# Fitting a minibinder to a bacterial cytochrome c

Our target is a bacterial cytochrome c: MIAEVEVVSKADYDKWLLSSAGPAEGESLADYGAGLYKKNACFTCHSLDGSSMPGPTWKGLWGTKRQFADGSSAVVDENYIRESILNPQAKIVQGFQPVMPAFQGILQEKEIEALIEFIKTVQ

We start from this 69-residue minibinder: RILEFGAESMKELKLILKRLGFSSSFENGYYNFRRKLKDSKGREYYQELSIPKLENEDEAYFIVRLEWN

Predicted structure:
């Protein structure tokens, strides 16, 4: 029943972004990544069910071959996902606009690893 | 269910809320957002947010907390 929006300072916003303590005791890295998918609002642009959204669906994403606007391609692997999170403008997926924010300096490596593990589970 | 997320502009906040199923309106200096949800027994209810118009909406920071059944 709670719906709250809080307007905060940039300092408090940055502090809130960094407040993640990592996975809870007994929580898998993939489950931690599912929480990060929600906490970082990835769901606003990346569906888990194949629905069309501003970014590519994560349904069945892991291990597929991705086509880019410059005519190149790559297999979706750990390095690809890491690059997409940290420097989304480096490879622009064919058919999508380059609207994903860069998470360089915002997401820690453990959080990136968690998102990668979550993406592997999305069928 | 609990969802907590952030936004770094009013424009980003509106886009996120639209994706979550909120409709929006602007009235009397406030942005109003609401969406229809169902509880565990299938009963419908509304989840609502209101935000006053801000002086600098391009560099405004929001933390949103949503909780529902």
């Amino acid at each position: 029943m709670i719906a709250e929006v809080e307007v905060v300072s940039k300092a408090d916003y940055d502090k809130w972004l960094l407040s993640s303590a990592g996975p809870a005791e007994g929580e898998s890295l993939a489950d931690y990544g599912a929480g990060l998918y929600k906490k970082n609002a990835c769901f606003t642009c990346h569906s888990l069910d194949g629905s069309s959204m501003p970014g590519p669906t994560w349904k069945g994403l892991w291990g597929t071959k991705r086509q880019f606007a410059d005519g190149s391609s790559a297999v979706v692997d750990e390095n690809y996902i890491r690059e997409s999170i940290l420097n989304p403008q480096a490879k622009i997926v064919q058919g999508f606009q380059p609207v994903m924010p860069a998470f360089q300096g915002i997401l820690q490596e453990k959080e990136i690893e968690a998102l990668i593990e979550f993406i592997k589970t999305v069928q | 269910r609990i969802l907590e997320f952030g936004a770094e502009s009013m424009k980003e906040l509106k886009l996120i809320l639209k994706r979550l199923g909120f409709s929006s309106s602007f009235e009397n200096g406030y942005y109003n957002f609401r969406r229809k949800l169902k509880d565990s027994k299938g009963r419908e209810y509304y989840q609502e947010l209101s935000i006053p118009k801000l002086e600098n909406e391009d560099e405004a920071y929001f933390i949103v907390r949503l909780e529902w059944n």

Let's look at the site. The binder's fifth strand pairs with the target's N-terminal strand, making backbone hydrogen bonds to target Ile2, Glu4, Glu6 and Val8. Hydrophobic binder side chains cover the intervening Ala3, Val5 and Val7, while other contacts reach Tyr13, Trp16 and Phe43 on the target's helices.

Every structure and binding effect here is a computer's prediction, with nothing measured. We compare each candidate with the current lead, the best design so far.

## The first and fifth strands

We begin with G6W in the binder's first strand and L49I in its fourth, a pair that badly underperforms in silico. Binder Gly6 grazes target Tyr13 and Trp16, and binder Leu49 covers target Ala3, Glu4 and Val5. With the swaps, no reliable pose emerges. Tryptophan may be too bulky, but we cannot separate the two changes.

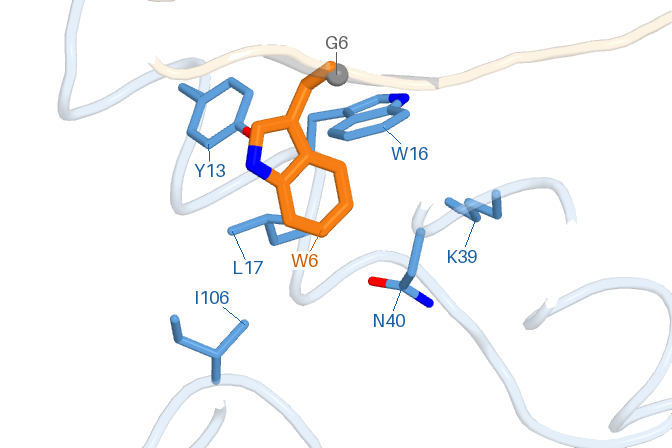
G6W overlaid on the earlier pose near target Tyr13, Trp16 and Lys39, with the old side chain gray, the new one orange and target residues blue. Each close-up shows one of several predicted models, with close polar atoms joined by dashes; some don't hold up in repeat predictions, and the text doesn't count them.

Combining R65I and E67Y in the fifth strand gives a candidate expected to be a weaker binder. Both original residues join the backbone pairing, and binder Arg65 also forms a salt bridge with target Glu6. Isoleucine cannot supply that charge, though the new pose is too uncertain to establish a cause. We keep the starting design.

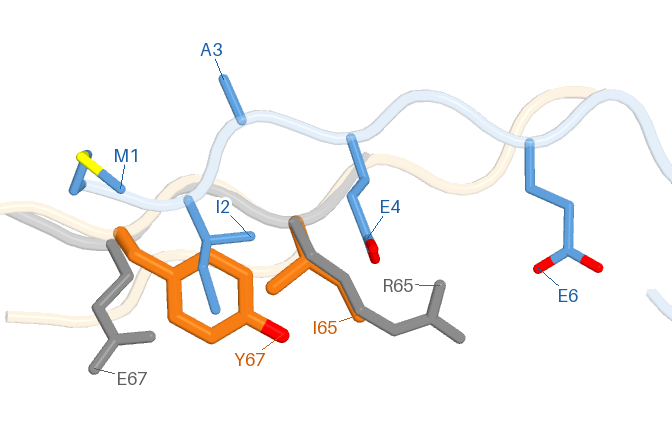
R65I and E67Y overlaid on the earlier pose beside target Ile2, Glu4 and Glu6.

Two loop swaps, E8T and Y61L, together outperform the start in silico. Binder position 8 trades glutamate's contact with target Tyr13 for threonine's with target Ile106. Binder Leu61 keeps the backbone bond to target Val8 and rests against Lys10 and Tyr13, though it stops packing against Val8. Meanwhile, binder Gly6 gains a backbone hydrogen bond to target Lys39. Perhaps the smaller side chains let the first strand settle. We carry both forward.

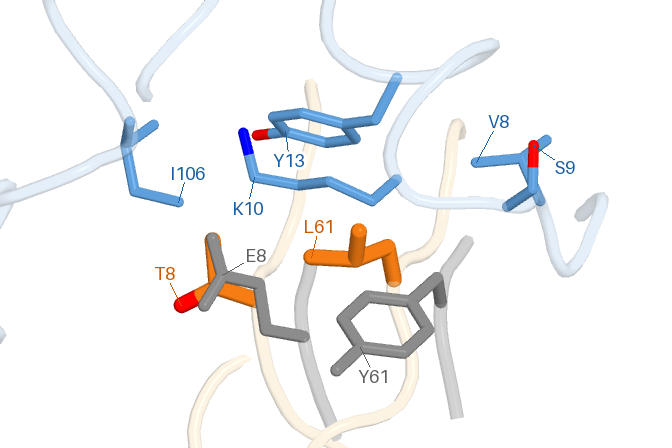
E8T and Y61L with target Val8, Lys10, Tyr13 and Ile106.

## Around target Phe43 and Pro101

Now take R19H, in the binder's helix. It is expected to be a much stronger binder and becomes the current lead. Arginine contacts target Thr44 and Pro54, whereas histidine lies against Phe43, Thr44 and Met53. Binder Ile16 also reaches target Phe43. A compact ring plausibly suits this largely hydrophobic patch better than a long, charged chain.

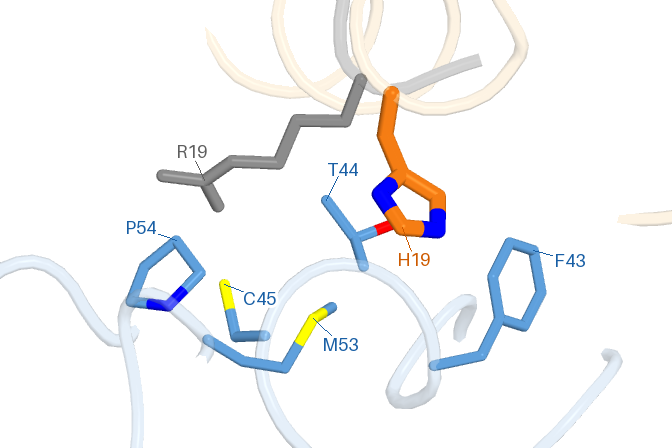
R19H among target Phe43, Thr44, Met53 and Pro54.

With F5M in the first strand, the candidate underperforms heavily in silico, so phenylalanine stays. Its ring lies against target Lys39, while methionine meets target Phe43 instead. The flat ring may be supporting the neighboring backbone bond to that same lysine.

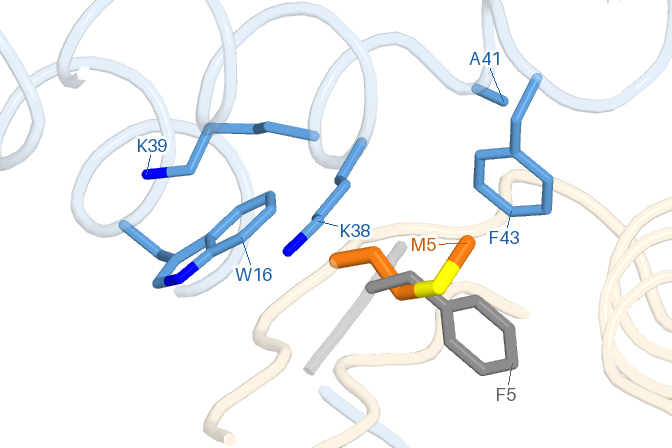
F5M near target Lys39, Ala41 and Phe43.

Back on the helix, E12M outperforms the current lead in silico, and we keep it. Glutamate only brushes target Asn40 and Pro101, but methionine settles against the proline, a reasonable partner for a flexible, nonpolar chain. That apparently outweighs some losses: binder Ile16 and Leu20 ease off target Phe43, and binder His19 leaves target Met53.

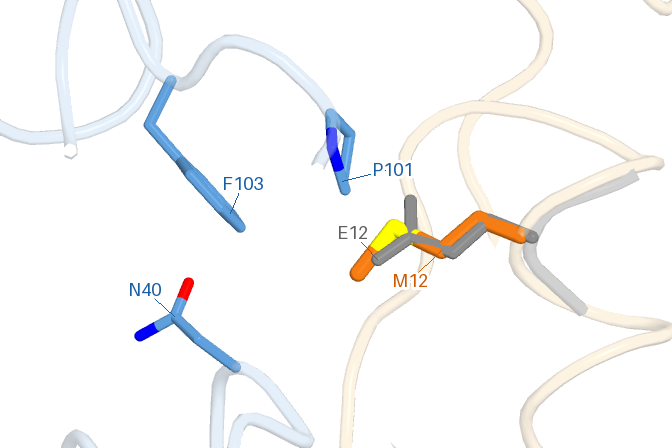
E12M beside target Asn40, Pro101 and Phe103.

## Along the target's N-terminal strand

What about L49W with R65E, in the fourth and fifth strands? This candidate is expected to be a far weaker binder. Tryptophan retains leucine's contacts with target Ala3 and Val5 but loses Glu4. Binder Glu65 keeps its backbone bond to target Glu4, yet brings two negative charges together. Elsewhere, binder Glu67 gains a hydrogen bond to target Ile2, and binder Asn69 leaves target Met1. Repulsion, bulk or both could explain the drop.

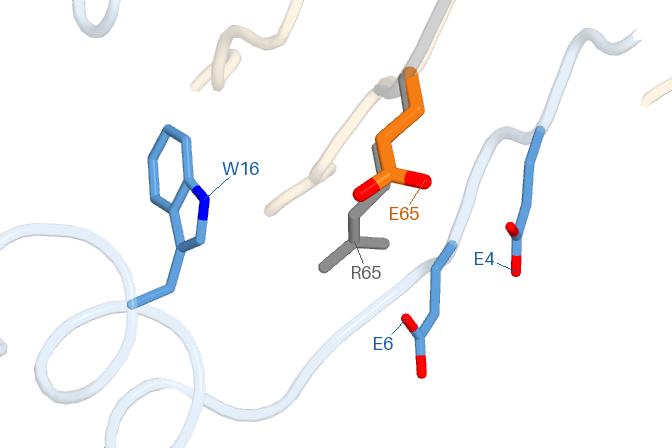
R65E with target Glu4, Glu6 and Trp16.

F62Y, in the fifth strand, leaves predicted binding about the same. Either ring covers target Val5 and Val7, so the hydroxyl seems to add little. Whenever a candidate ties like this, the current lead stays.

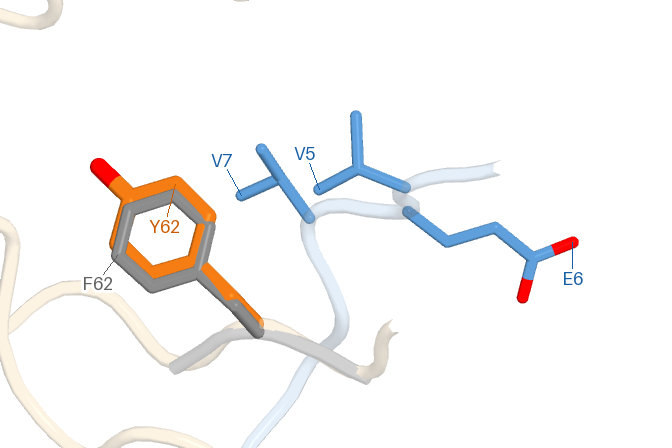
F62Y beside target Val5, Glu6 and Val7.

The fourth-strand swap E48D also makes little difference in silico. Both acidic residues merely skim target Ala3, so there is probably little interaction to change.

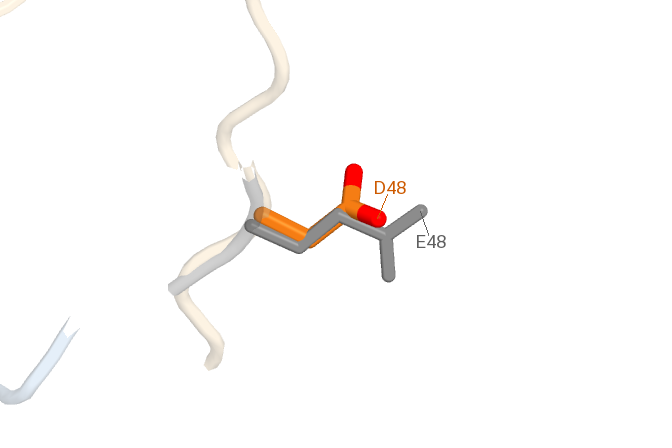
E48D, with no target residue near enough to draw.

Further along that strand, I51V performs on a par with the current lead in silico. Valine is smaller than isoleucine but still reaches target Val5, which seems sufficient. Binder Asn69 loses touch with target Met1 at no evident cost.

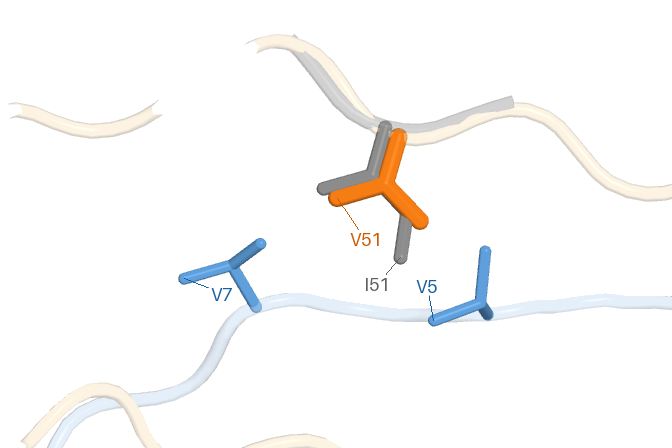
I51V with target Val5 and Val7.

Next we pair F5G in the first strand with E67A in the fifth, and predicted binding is much weaker. Alanine preserves glutamate's backbone bond and packing with target Ile2. Glycine, however, gives up the ring's packing against target Lys39 and Ala41, and only grazes Trp16 and Lys39. Binder Ile63 also leaves target Tyr13, while binder Met12 and Arg65 gain contacts with target Ala41 and Glu4, respectively. Given F5M, the missing ring is the likelier cause, although this pair cannot prove it.

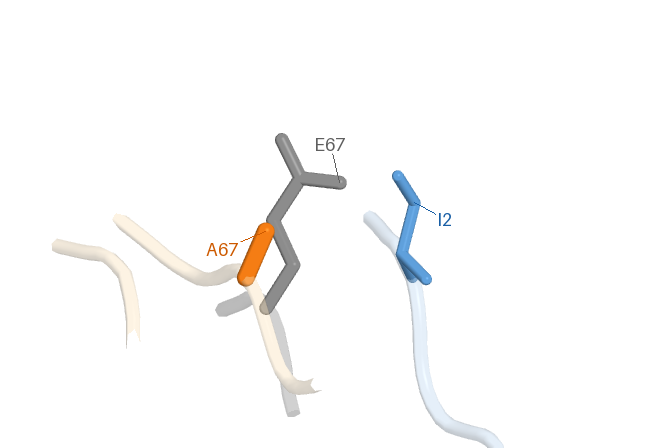
E67A beside target Ile2.

At the binder's C-terminus, N69Q comes out roughly level in silico. Asparagine rests on target Met1, and glutamine finds no lasting partner, suggesting that this contact is dispensable.

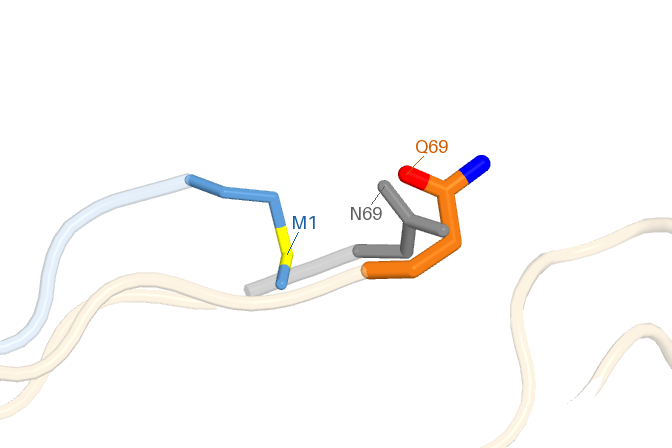
N69Q near target Met1.

## Across the helical patch and the sheet

Returning to the first strand, L3M is expected to bind about as well as the current lead. Leucine sits against target Phe43 and methionine hardly reaches it, so this particular contact appears to contribute little.

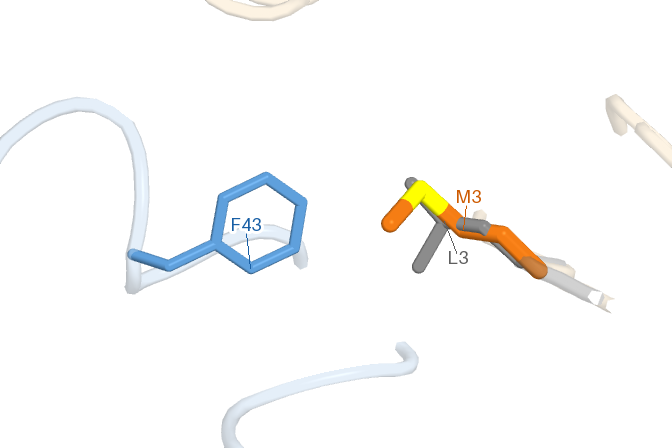
L3M near target Phe43.

The helix swaps L15R and L20S together produce no clear change in silico. The leucines only brush target Thr44 and Phe43, respectively. Arginine then skims target Cys45, Val99 and Pro101, while serine has no steady partner. Such peripheral positions can apparently accept polar residues.

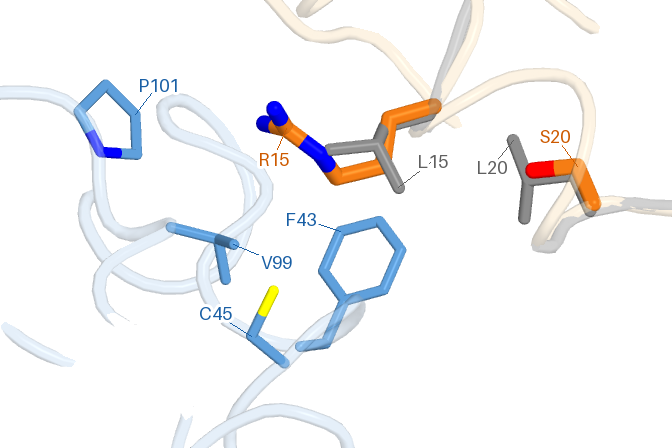
L15R and L20S with target Phe43, Cys45, Val99 and Pro101.

A candidate with G6R in the first strand and V64I in the fifth underperforms sharply in silico. In the current lead, binder Gly6 bonds to the backbone of target Lys39, and binder Val64 touches target Val5. The variant cannot be placed with confidence. That echoes the G6W candidate and suggests crowding at position 6, but each case includes a second swap.

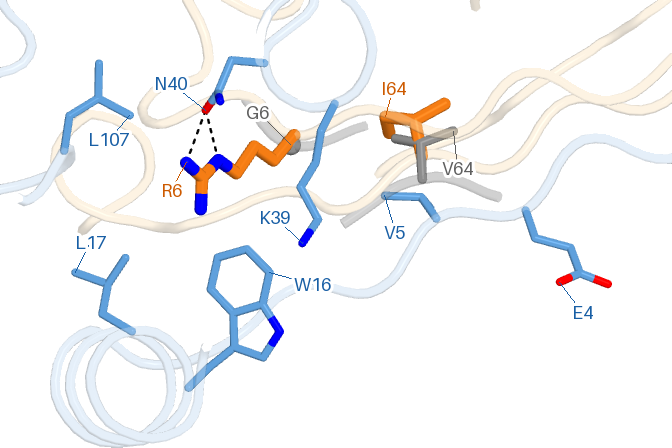
G6R and V64I overlaid on the earlier pose near target Val5, Trp16 and Lys39.

With L61F, in the loop before the fifth strand, predicted binding holds about steady. Phenylalanine keeps leucine's contacts and adds packing against target Val8. Binder Leu20 regains target Phe43, while binder Ile63 and Asn69 lose target Tyr13 and Met1, respectively. These shifts may simply cancel.

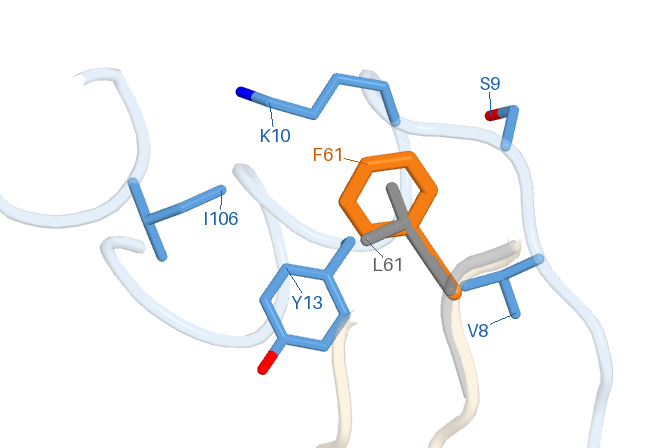
L61F with target Val8, Lys10 and Tyr13.

## The whole interface

Our best design carries E8T, E12M, R19H and Y61L, and is expected to be a far stronger binder than the start, with a confidently predicted interface.

Here is its sequence: RILEFGATSMKMLKLILKHLGFSSSFENGYYNFRRKLKDSKGREYYQELSIPKLENEDEALFIVRLEWN

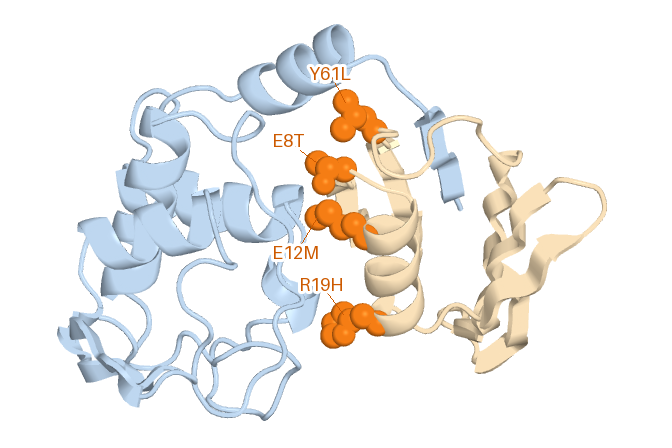
The final complex, with the target pale blue, the binder pale orange and the side chains changed from the start as orange spheres.

So what does this target want? The predictions favor backbone pairing through binder positions 61, 63, 65 and 67, with hydrophobic residues at 49, 51, 54, 62, 64 and 66 covering target Ala3, Val5 and Val7. Conservative swaps at binder positions 51 and 62 are tolerated, and binder Glu4 and Ile63 rest against target Trp16.

Beyond the sheet, they favor a compact histidine at binder position 19 against target Phe43 and Thr44, a nonpolar methionine at 12 against target Pro101, and a phenylalanine ring at 5 against target Lys39 and Ala41. Binder Thr8 and Leu61 are favored as a pair, with phenylalanine serving about equally at 61.

The predictions argue against removing the ring at binder position 5. More tentatively, since the evidence comes from paired swaps, they favor keeping glycine at 6 and arginine at 65, avoiding extra bulk at 49, and keeping negative charge away from target Glu4.